# Nanobody substitutions against an EFTu/EF1A C-terminal domain-containing protein from Bacteroidota

Target sequence: MNSDFLIVKAKFTLYPTDEGGRKTPIVSGYRPDHVFEYKENSDDLIMAYVGDVNFEGQESLSPGESVMATIRFLRHGDIERFMQIGRVWWIHEARNRIGEAEIITI

Starting nanobody, numbered sequentially along the chain: QVQLQESGGGLVEAGGSLRLSCLGSGLISRFVSVGWFRQAPGKEREFVASIATNLSNTNYADSVKGRFTISRDNAKNTVYLQMSSLKPEDTAVYYCAGKRLLEWSVWGQGTQVTVSS

In silico complex, binder last:
């Protein structure tokens, strides 16, 4: 499969550092792991999805802040079943959960 | 969405102790933080304590520091508020809340704590 992207507009949020978030800002184009679900009764993720996060109106985002962003997901697995307005999901760097996002527009 | 249910409220004499529990219908680790708030009659809801789910970092309102302890037990999927040295002014409905998208947006139904003199 080649070149198909799912594009959404989302509110992208980084946790404050003292709540387990990053210590430093990220810049637009940031490409974290996107996690929509975990294994039952576990913090083990089922699948991480890939998508770059492109901020609206600013180049960086600090811990504890939110920004409107355009996210381009690679179409992979069952990603389409999570694509509904209002869906909230988790943002990871490896096993560390560092933020959340919410779909605003699809 | 994880739902939250409080328990452990009741009537207790001043100087006494009480432990509140907050149980999630799904893993509470889905919230970045879980906290306790309270609302006394005729007053606005106020922050009491919180605990981050990724870290054990805790925060307390000044009015409860040294008397209340927030903790969690991952095996039981429960956050506790241990209240000691209770005062009549601690009388309130206590609410458990979960933090998502930097907002305290998921709330339990509340549990009444009444401290008699």
């Amino acid at each position: 499969m080649n070149s198909d992207f799912l594009i959404v507009k989302a509110k992208f949020t980084l946790y404050p550092t003292d709540e387990g978030g990053r210590k430093t800002p990220i810049v637009s184009g940031y490409r974290p792991d996107h996690v929509f679900e975990y294994k039952e009764n576990s913090d083990d993720l089922i699948m991480a999805y890939v998508g770059d996060v492109n901020f609206e109106g600013q180049e960086s985002l600090s811990p504890g802040e939110s920004v409107m962003a355009t996210i381009r997901f690679l179409r992979h697995g069952d990603i389409e079943r999570f694509m509904q307005i209002g869906r909230v999901w988790w943002i990871h760097e490896a096993r560390n959960r560092i933020g959340e996002a919410e779909i605003i527009t699809i | 969405q994880v739902q939250l249910q409080e328990s452990g409220g009741g009537l207790v004499e001043a100087g006494g102790s009480l432990r509140l529990s907050c149980l999630g219908s799904g893993l509470i680790s889905r919230f970045v933080s879980v906290g306790w708030f309270r609302q006394a009659p005729g007053k606005e809801r106020e922050f009491v304590a919180s605990i981050a789910t990724n870290l054990s970092n805790t925060n307390y309102a000044d009015s409860v520091k040294g008397r209340f302890t927030i903790s969690r037990d991952n095996a039981k999927n429960t956050v506790y508020l241990q209240m000691s040295s209770l005062k009549p002014e601690d009388t309130a409905v206590y609410y458990c809340a979960g933090k998502r998208l930097l907002e305290w947006s998921v709330w339990g139904q509340g549990t009444q704590v009444t401290v008699s003199s």

All structures and binding effects here were computed, and none was measured experimentally.

## CDR1 and CDR3

Design 1 changed the nanobody's Ser29 to Ala and Lys99 to Trp, and was predicted to weaken binding greatly. No reliable pose emerged. Ser29 in CDR1 had hydrogen-bonded to target Asp43, and Lys99 in CDR3 had formed a salt bridge with target Glu19. Neither replacement could reproduce those bonds, so either might have been responsible.

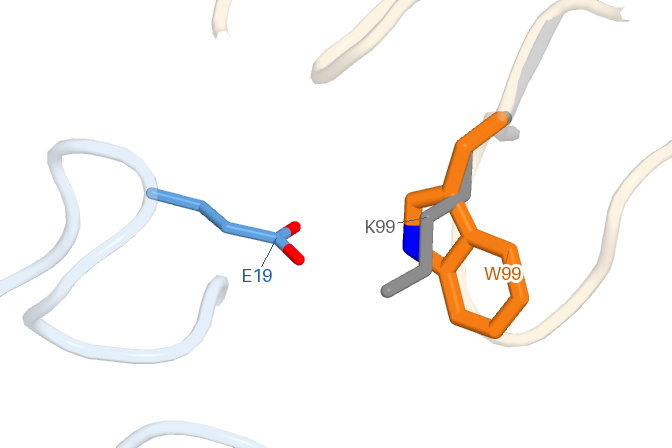
Lys99 to Trp near target Glu19, laid onto the earlier pose, with the old side chain gray, the new one orange and target residues blue. Only one of the repeated predictions is pictured each time, with dashes for its possible hydrogen bonds; the text follows the consensus of the predictions, so the two can differ.

Design 2, Leu102 to Ile in CDR3, was also predicted to weaken binding sharply. Leucine had rested against target Thr13, Pro16, Gly64 and Glu65, whereas the variant could not be placed confidently. Isoleucine branches closer to the backbone, which may have suited this surface poorly.

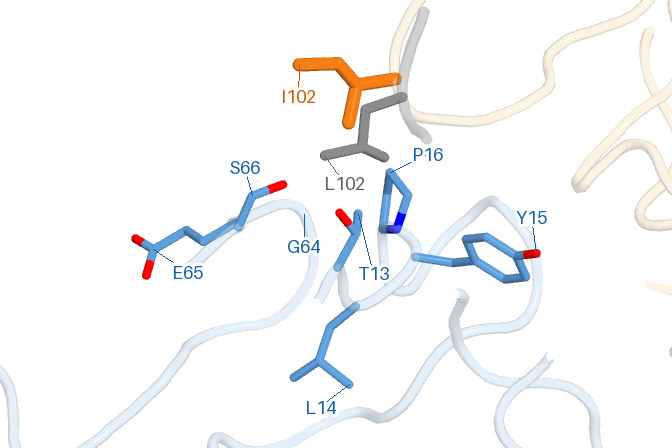
Leu102 to Ile near target Thr13, Pro16, Gly64 and Glu65.

## CDR1 and the target's Asp43

Design 3 combined Ser29 to Asn with Ser33 to Asn and was predicted to strengthen binding, becoming the incumbent. Asn29 kept the hydrogen bond to target Asp43 and the backbone bond to target Arg97. Ser33 had only grazed target Glu19, but the longer Asn33 hydrogen-bonded to it, and the nanobody's Leu55 also gained contact there. This suggested a benefit from engaging Glu19, although neither substitution was tested alone.

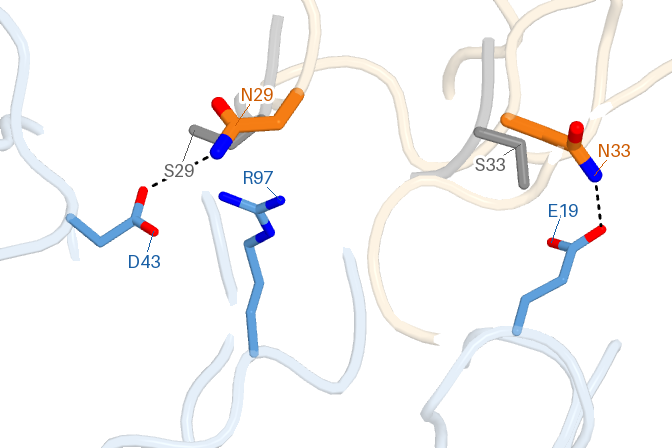
Ser29 to Asn and Ser33 to Asn near target Glu19, Asp43 and Arg97.

In design 4, Asn29 to Arg was predicted to weaken binding substantially. The hydrogen bond to target Asp43 became a salt bridge, and the backbone bond to target Arg97 remained. These seemingly favorable contacts did not explain the result.

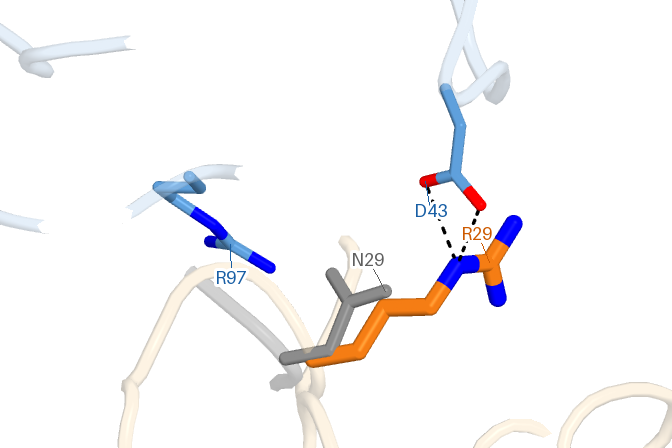
Asn29 to Arg near target Asp43 and Arg97.

Design 5 carried Arg30 to Tyr and Arg100 to Tyr, and predicted binding weakened greatly. Its pose was uncertain. The nanobody's Arg30 had lain against target Tyr38 and Trp90, hydrogen-bonded to the Ser42 backbone and paired with Asp43, despite the like charge of Arg97 nearby. Its Arg100 had made only glancing contact with target Val88 and Glu100.

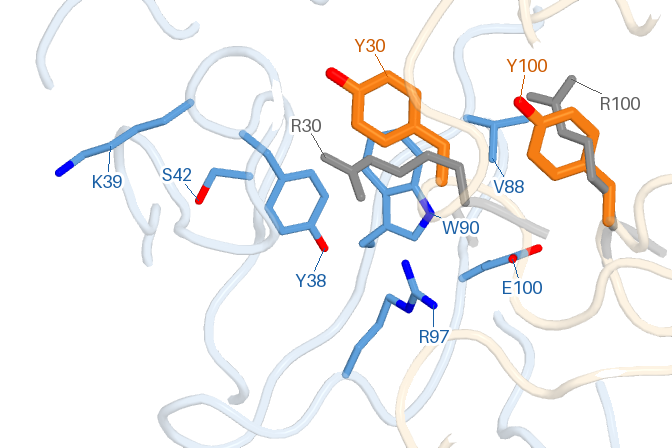
Arg30 to Tyr and Arg100 to Tyr near target Tyr38, Val88, Trp90 and Glu100.

Design 6 paired Arg30 to Tyr with Arg100 to Met and was likewise predicted to weaken binding severely. Again there was no dependable pose. Arg30 was the likelier cause, since tyrosine could not supply its salt bridge, but both designs also removed Arg100.

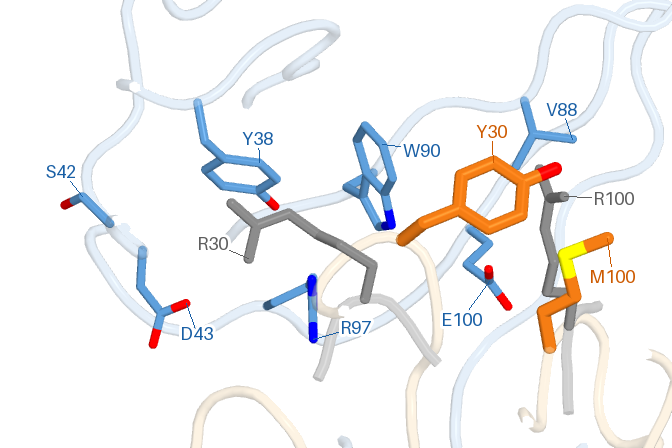
Arg30 to Tyr and Arg100 to Met near target Asp43, Val88, Trp90 and Glu100.

## The target's strands and Tyr15

Design 7, Leu101 to Met in CDR3, was predicted to strengthen binding and became the incumbent. Methionine retained leucine's packing against target Val88, Glu100, Ala101 and Glu102, and its backbone bond to Glu100. It also reached target Lys11 and Thr13, while the nanobody's Leu102 met target Tyr15. A longer, flexible side chain apparently covered these strands better.

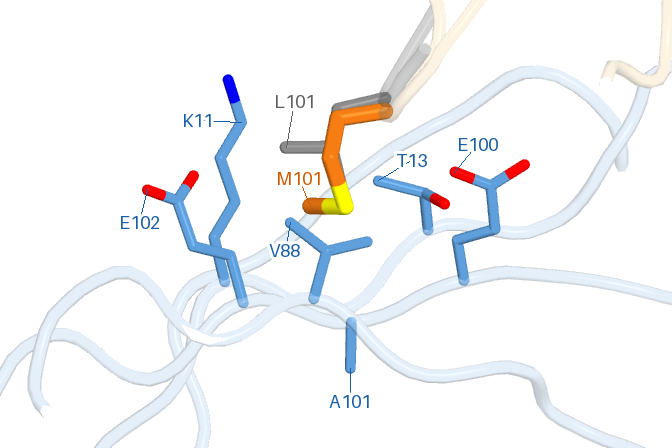
Leu101 to Met near target Lys11, Thr13, Val88 and Glu102.

With Val32 to Tyr in CDR1, design 8 was predicted to strengthen binding further and took over as the incumbent. Valine had touched target Tyr15 and Glu19, and the larger ring extended to target Glu100 as well. The nanobody's Leu102 gained contact with target Pro16. This wider packing seemingly outweighed contacts that its Asn33, Asn54 and Leu55 lost with Glu19.

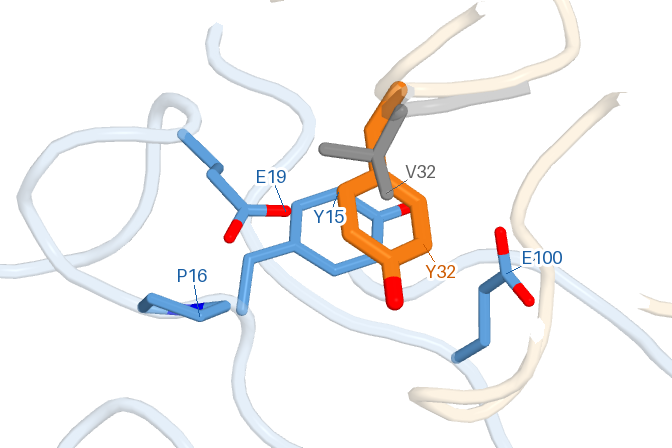
Val32 to Tyr near target Tyr15, Glu19 and Glu100.

Design 9 introduced Tyr32 to Asp and Leu102 to Ile, which together were predicted to weaken binding drastically. No trustworthy pose was found. Aspartate would have replaced the ring with a negative charge near target Glu19 and Glu100. However, Ile102 alone had been damaging in design 2, so aspartate's share was unclear.

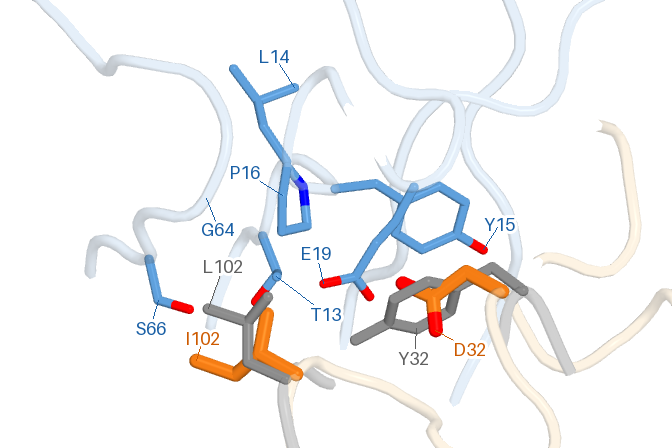
Tyr32 to Asp and Leu102 to Ile, laid onto the earlier pose, near target Thr13, Tyr15, Pro16 and Glu19.

## The target's Glu19 and Glu100

Ala52 to Asn in CDR2, design 10, was predicted to weaken binding markedly. Asparagine kept alanine's contact with target Glu19 and added a hydrogen bond to its backbone, while the nanobody's Thr53 and Asn54 gained bonds to target Arg97. In CDR3, though, Arg100 lost the salt bridge it had by then formed with target Glu100, Met101 left target Thr13, and Leu102 left target Pro16. The local gains may have come at the cost of shifting CDR3.

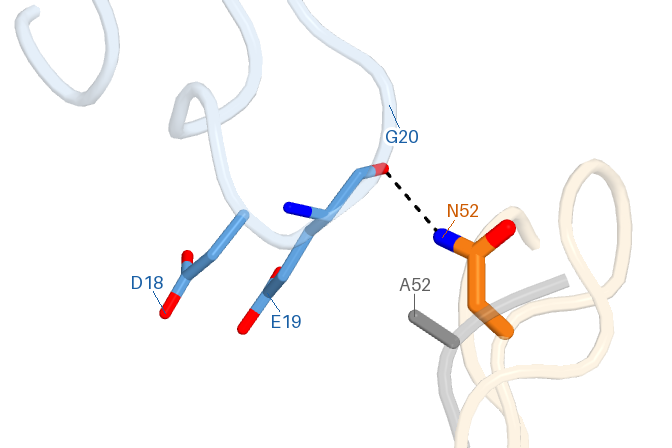
Ala52 to Asn near target Asp18, Glu19 and Gly20.

Design 11 changed the nanobody's Arg100 to His and was predicted to weaken binding. Arginine's salt bridge with target Glu100 and packing against target Val88 gave way to a hydrogen bond with Glu100, and the nanobody's Met101 lost target Glu102. The shorter, mostly neutral histidine appeared to be only a partial substitute.

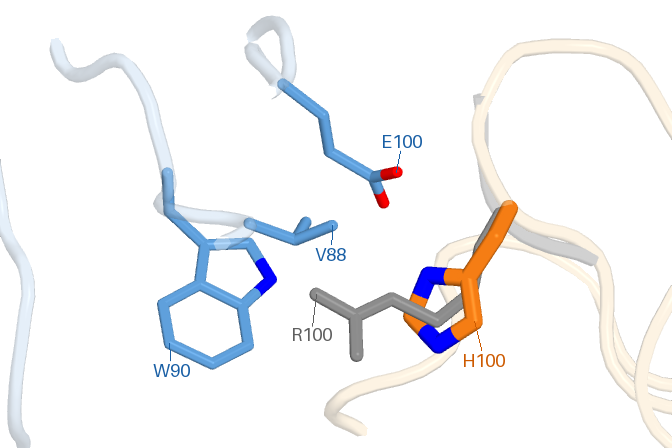
Arg100 to His near target Val88, Trp90 and Glu100.

For design 12, Tyr32 to Ala, predicted binding weakened greatly. Alanine still touched target Tyr15 but no longer reached Glu19 or Glu100. The nanobody's Asn33 and Arg100 also lost their bonds to those glutamates, although its Thr53 gained one to target Arg97. The ring probably supported neighboring contacts as well as its own.

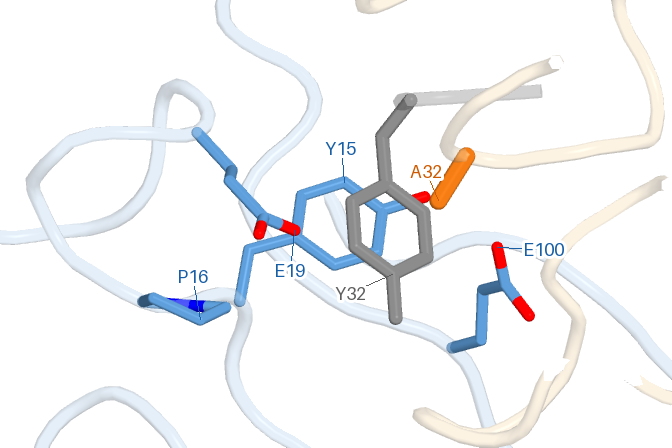
Tyr32 to Ala near target Tyr15, Glu19 and Glu100.

## Contacts across the binding loops

Design 13, Leu27 to Ile with Ala52 to Thr, was predicted to leave binding essentially unchanged, and the incumbent stayed. Ile27 in CDR1 kept target Asn41 but lost Ser42, while Thr52 touched target Glu19 as alanine had. The nanobody's Asn29 lost its bond to target Asp43, and its Arg100 lost target Val88 and the Glu100 salt bridge. The contacts did not reveal why these losses were tolerated.

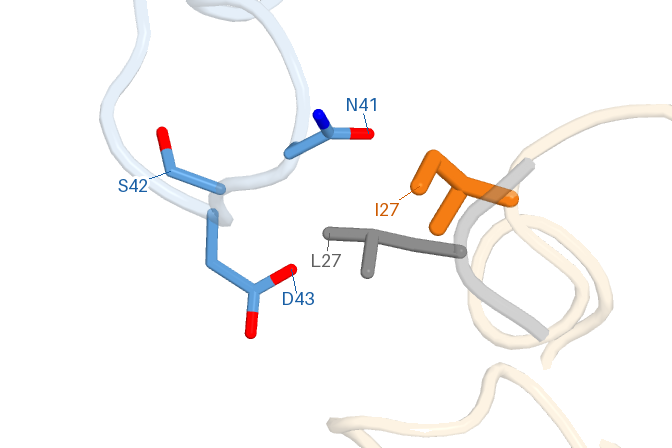
Leu27 to Ile near target Asn41, Ser42 and Asp43.

A large predicted weakening of binding came with design 14, Tyr32 to Phe and Met101 to Tyr. The complex could not be modelled confidently. Phenylalanine kept the ring that had lain against target Tyr15 but lacked the hydroxyl, while Tyr101 put a rigid ring where methionine had spread across the target's strands. Their effects could not be separated.

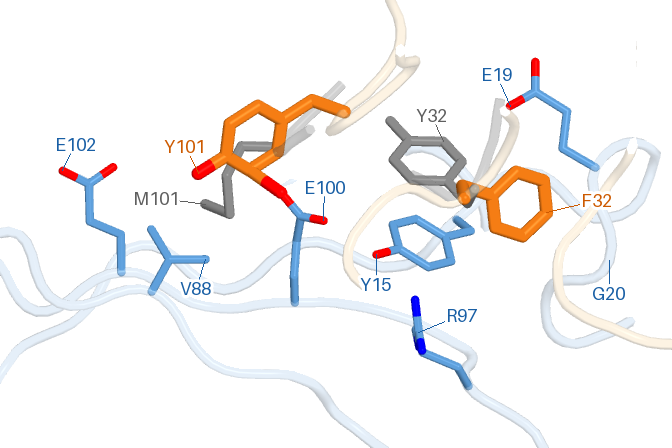
Met101 to Tyr and Tyr32 to Phe near target Tyr15, Glu19, Val88 and Glu100.

Design 15, Asn57 to Ser in CDR2, left predicted binding about level and was not carried forward. Serine preserved the hydrogen bond to the backbone of target Asp18, and the nanobody's Arg100 added packing against target Glu100. Either small polar side chain seemed adequate.

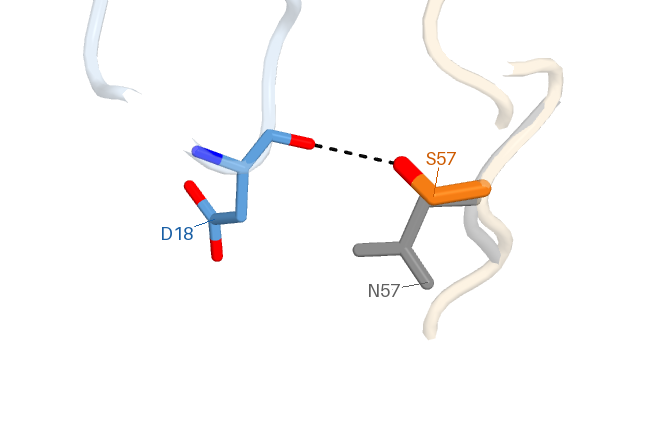
Asn57 to Ser near target Asp18.

In design 16, Asn29 to Asp and Met101 to Ile were predicted to weaken binding considerably. Asp29 replaced the hydrogen bond to target Asp43 with a close approach of like charges. Ile101 kept its backbone bond but packed only against target Val88, and the nanobody's Tyr32 lost target Glu100. Repulsion and reduced coverage were both plausible causes.

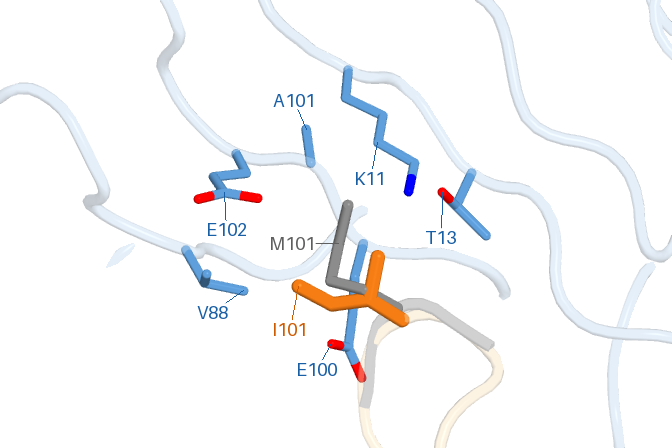
Met101 to Ile near target Lys11, Thr13, Val88 and Glu102.

Design 17 tested Leu27 to Tyr with Leu102 to Tyr, and binding was predicted to weaken sharply. Tyr27 added a hydrogen bond to target Asp43, while the nanobody's Asn29 lost its own. Tyr102 bonded to the backbone of target Leu14 but left Glu65, and the nanobody's Arg100 lost its salt bridge. The bulky rings may have disturbed the fit, though neither was tried alone.

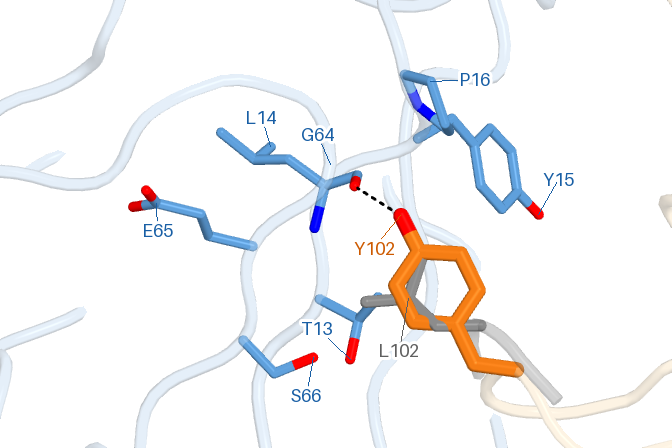
Leu102 to Tyr near target Thr13, Leu14, Pro16 and Glu65.

## The interface as a whole

Design 8 was the best overall, carrying Ser29 to Asn, Val32 to Tyr, Ser33 to Asn and Leu101 to Met. Its interface was modelled confidently, and it was predicted to bind far more strongly than the starting nanobody.

Final sequence: QVQLQESGGGLVEAGGSLRLSCLGSGLINRFYNVGWFRQAPGKEREFVASIATNLSNTNYADSVKGRFTISRDNAKNTVYLQMSSLKPEDTAVYYCAGKRMLEWSVWGQGTQVTVSS

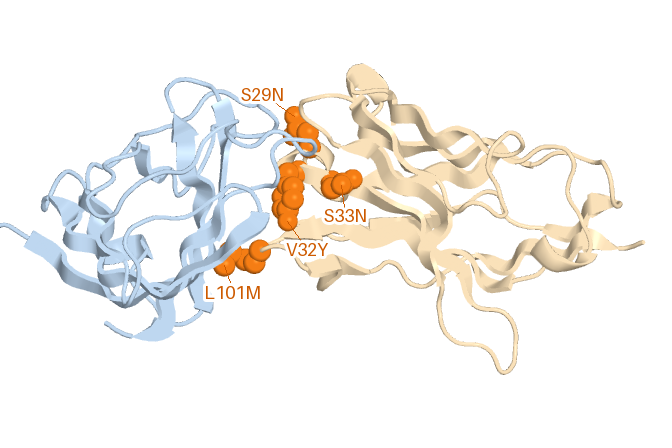
The final complex, with the target pale blue, the nanobody pale orange and the side chains that differ from the start as orange spheres.

The predictions favored broad packing from the nanobody: a flexible methionine at 101 across the target's strands, leucine at 102 against target Thr13 and Pro16, and tyrosine at 32 spanning target Tyr15, Glu19 and Glu100. The best design met the target's acidic residues with neutral hydrogen-bond donors and positive charges: Asn29 and Arg30 at Asp43, Asn33 and Lys99 at Glu19, and Arg100 at Glu100. Support for Arg30, Asn33 and Lys99 came only from paired substitutions. Nanobody position 57 accepted asparagine or serine, and Ile27 with Thr52 was tolerated.

The predictions argued against nanobody Arg29, Ala32, Asn52, His100 and Ile102. Less certainly, they disfavored acidic side chains facing the target's carboxylates and tyrosine at nanobody positions 27, 30 and 100 to 102. An extra hydrogen bond or salt bridge did not ensure stronger predicted binding, whereas wider packing that preserved the CDR3 contacts was favored.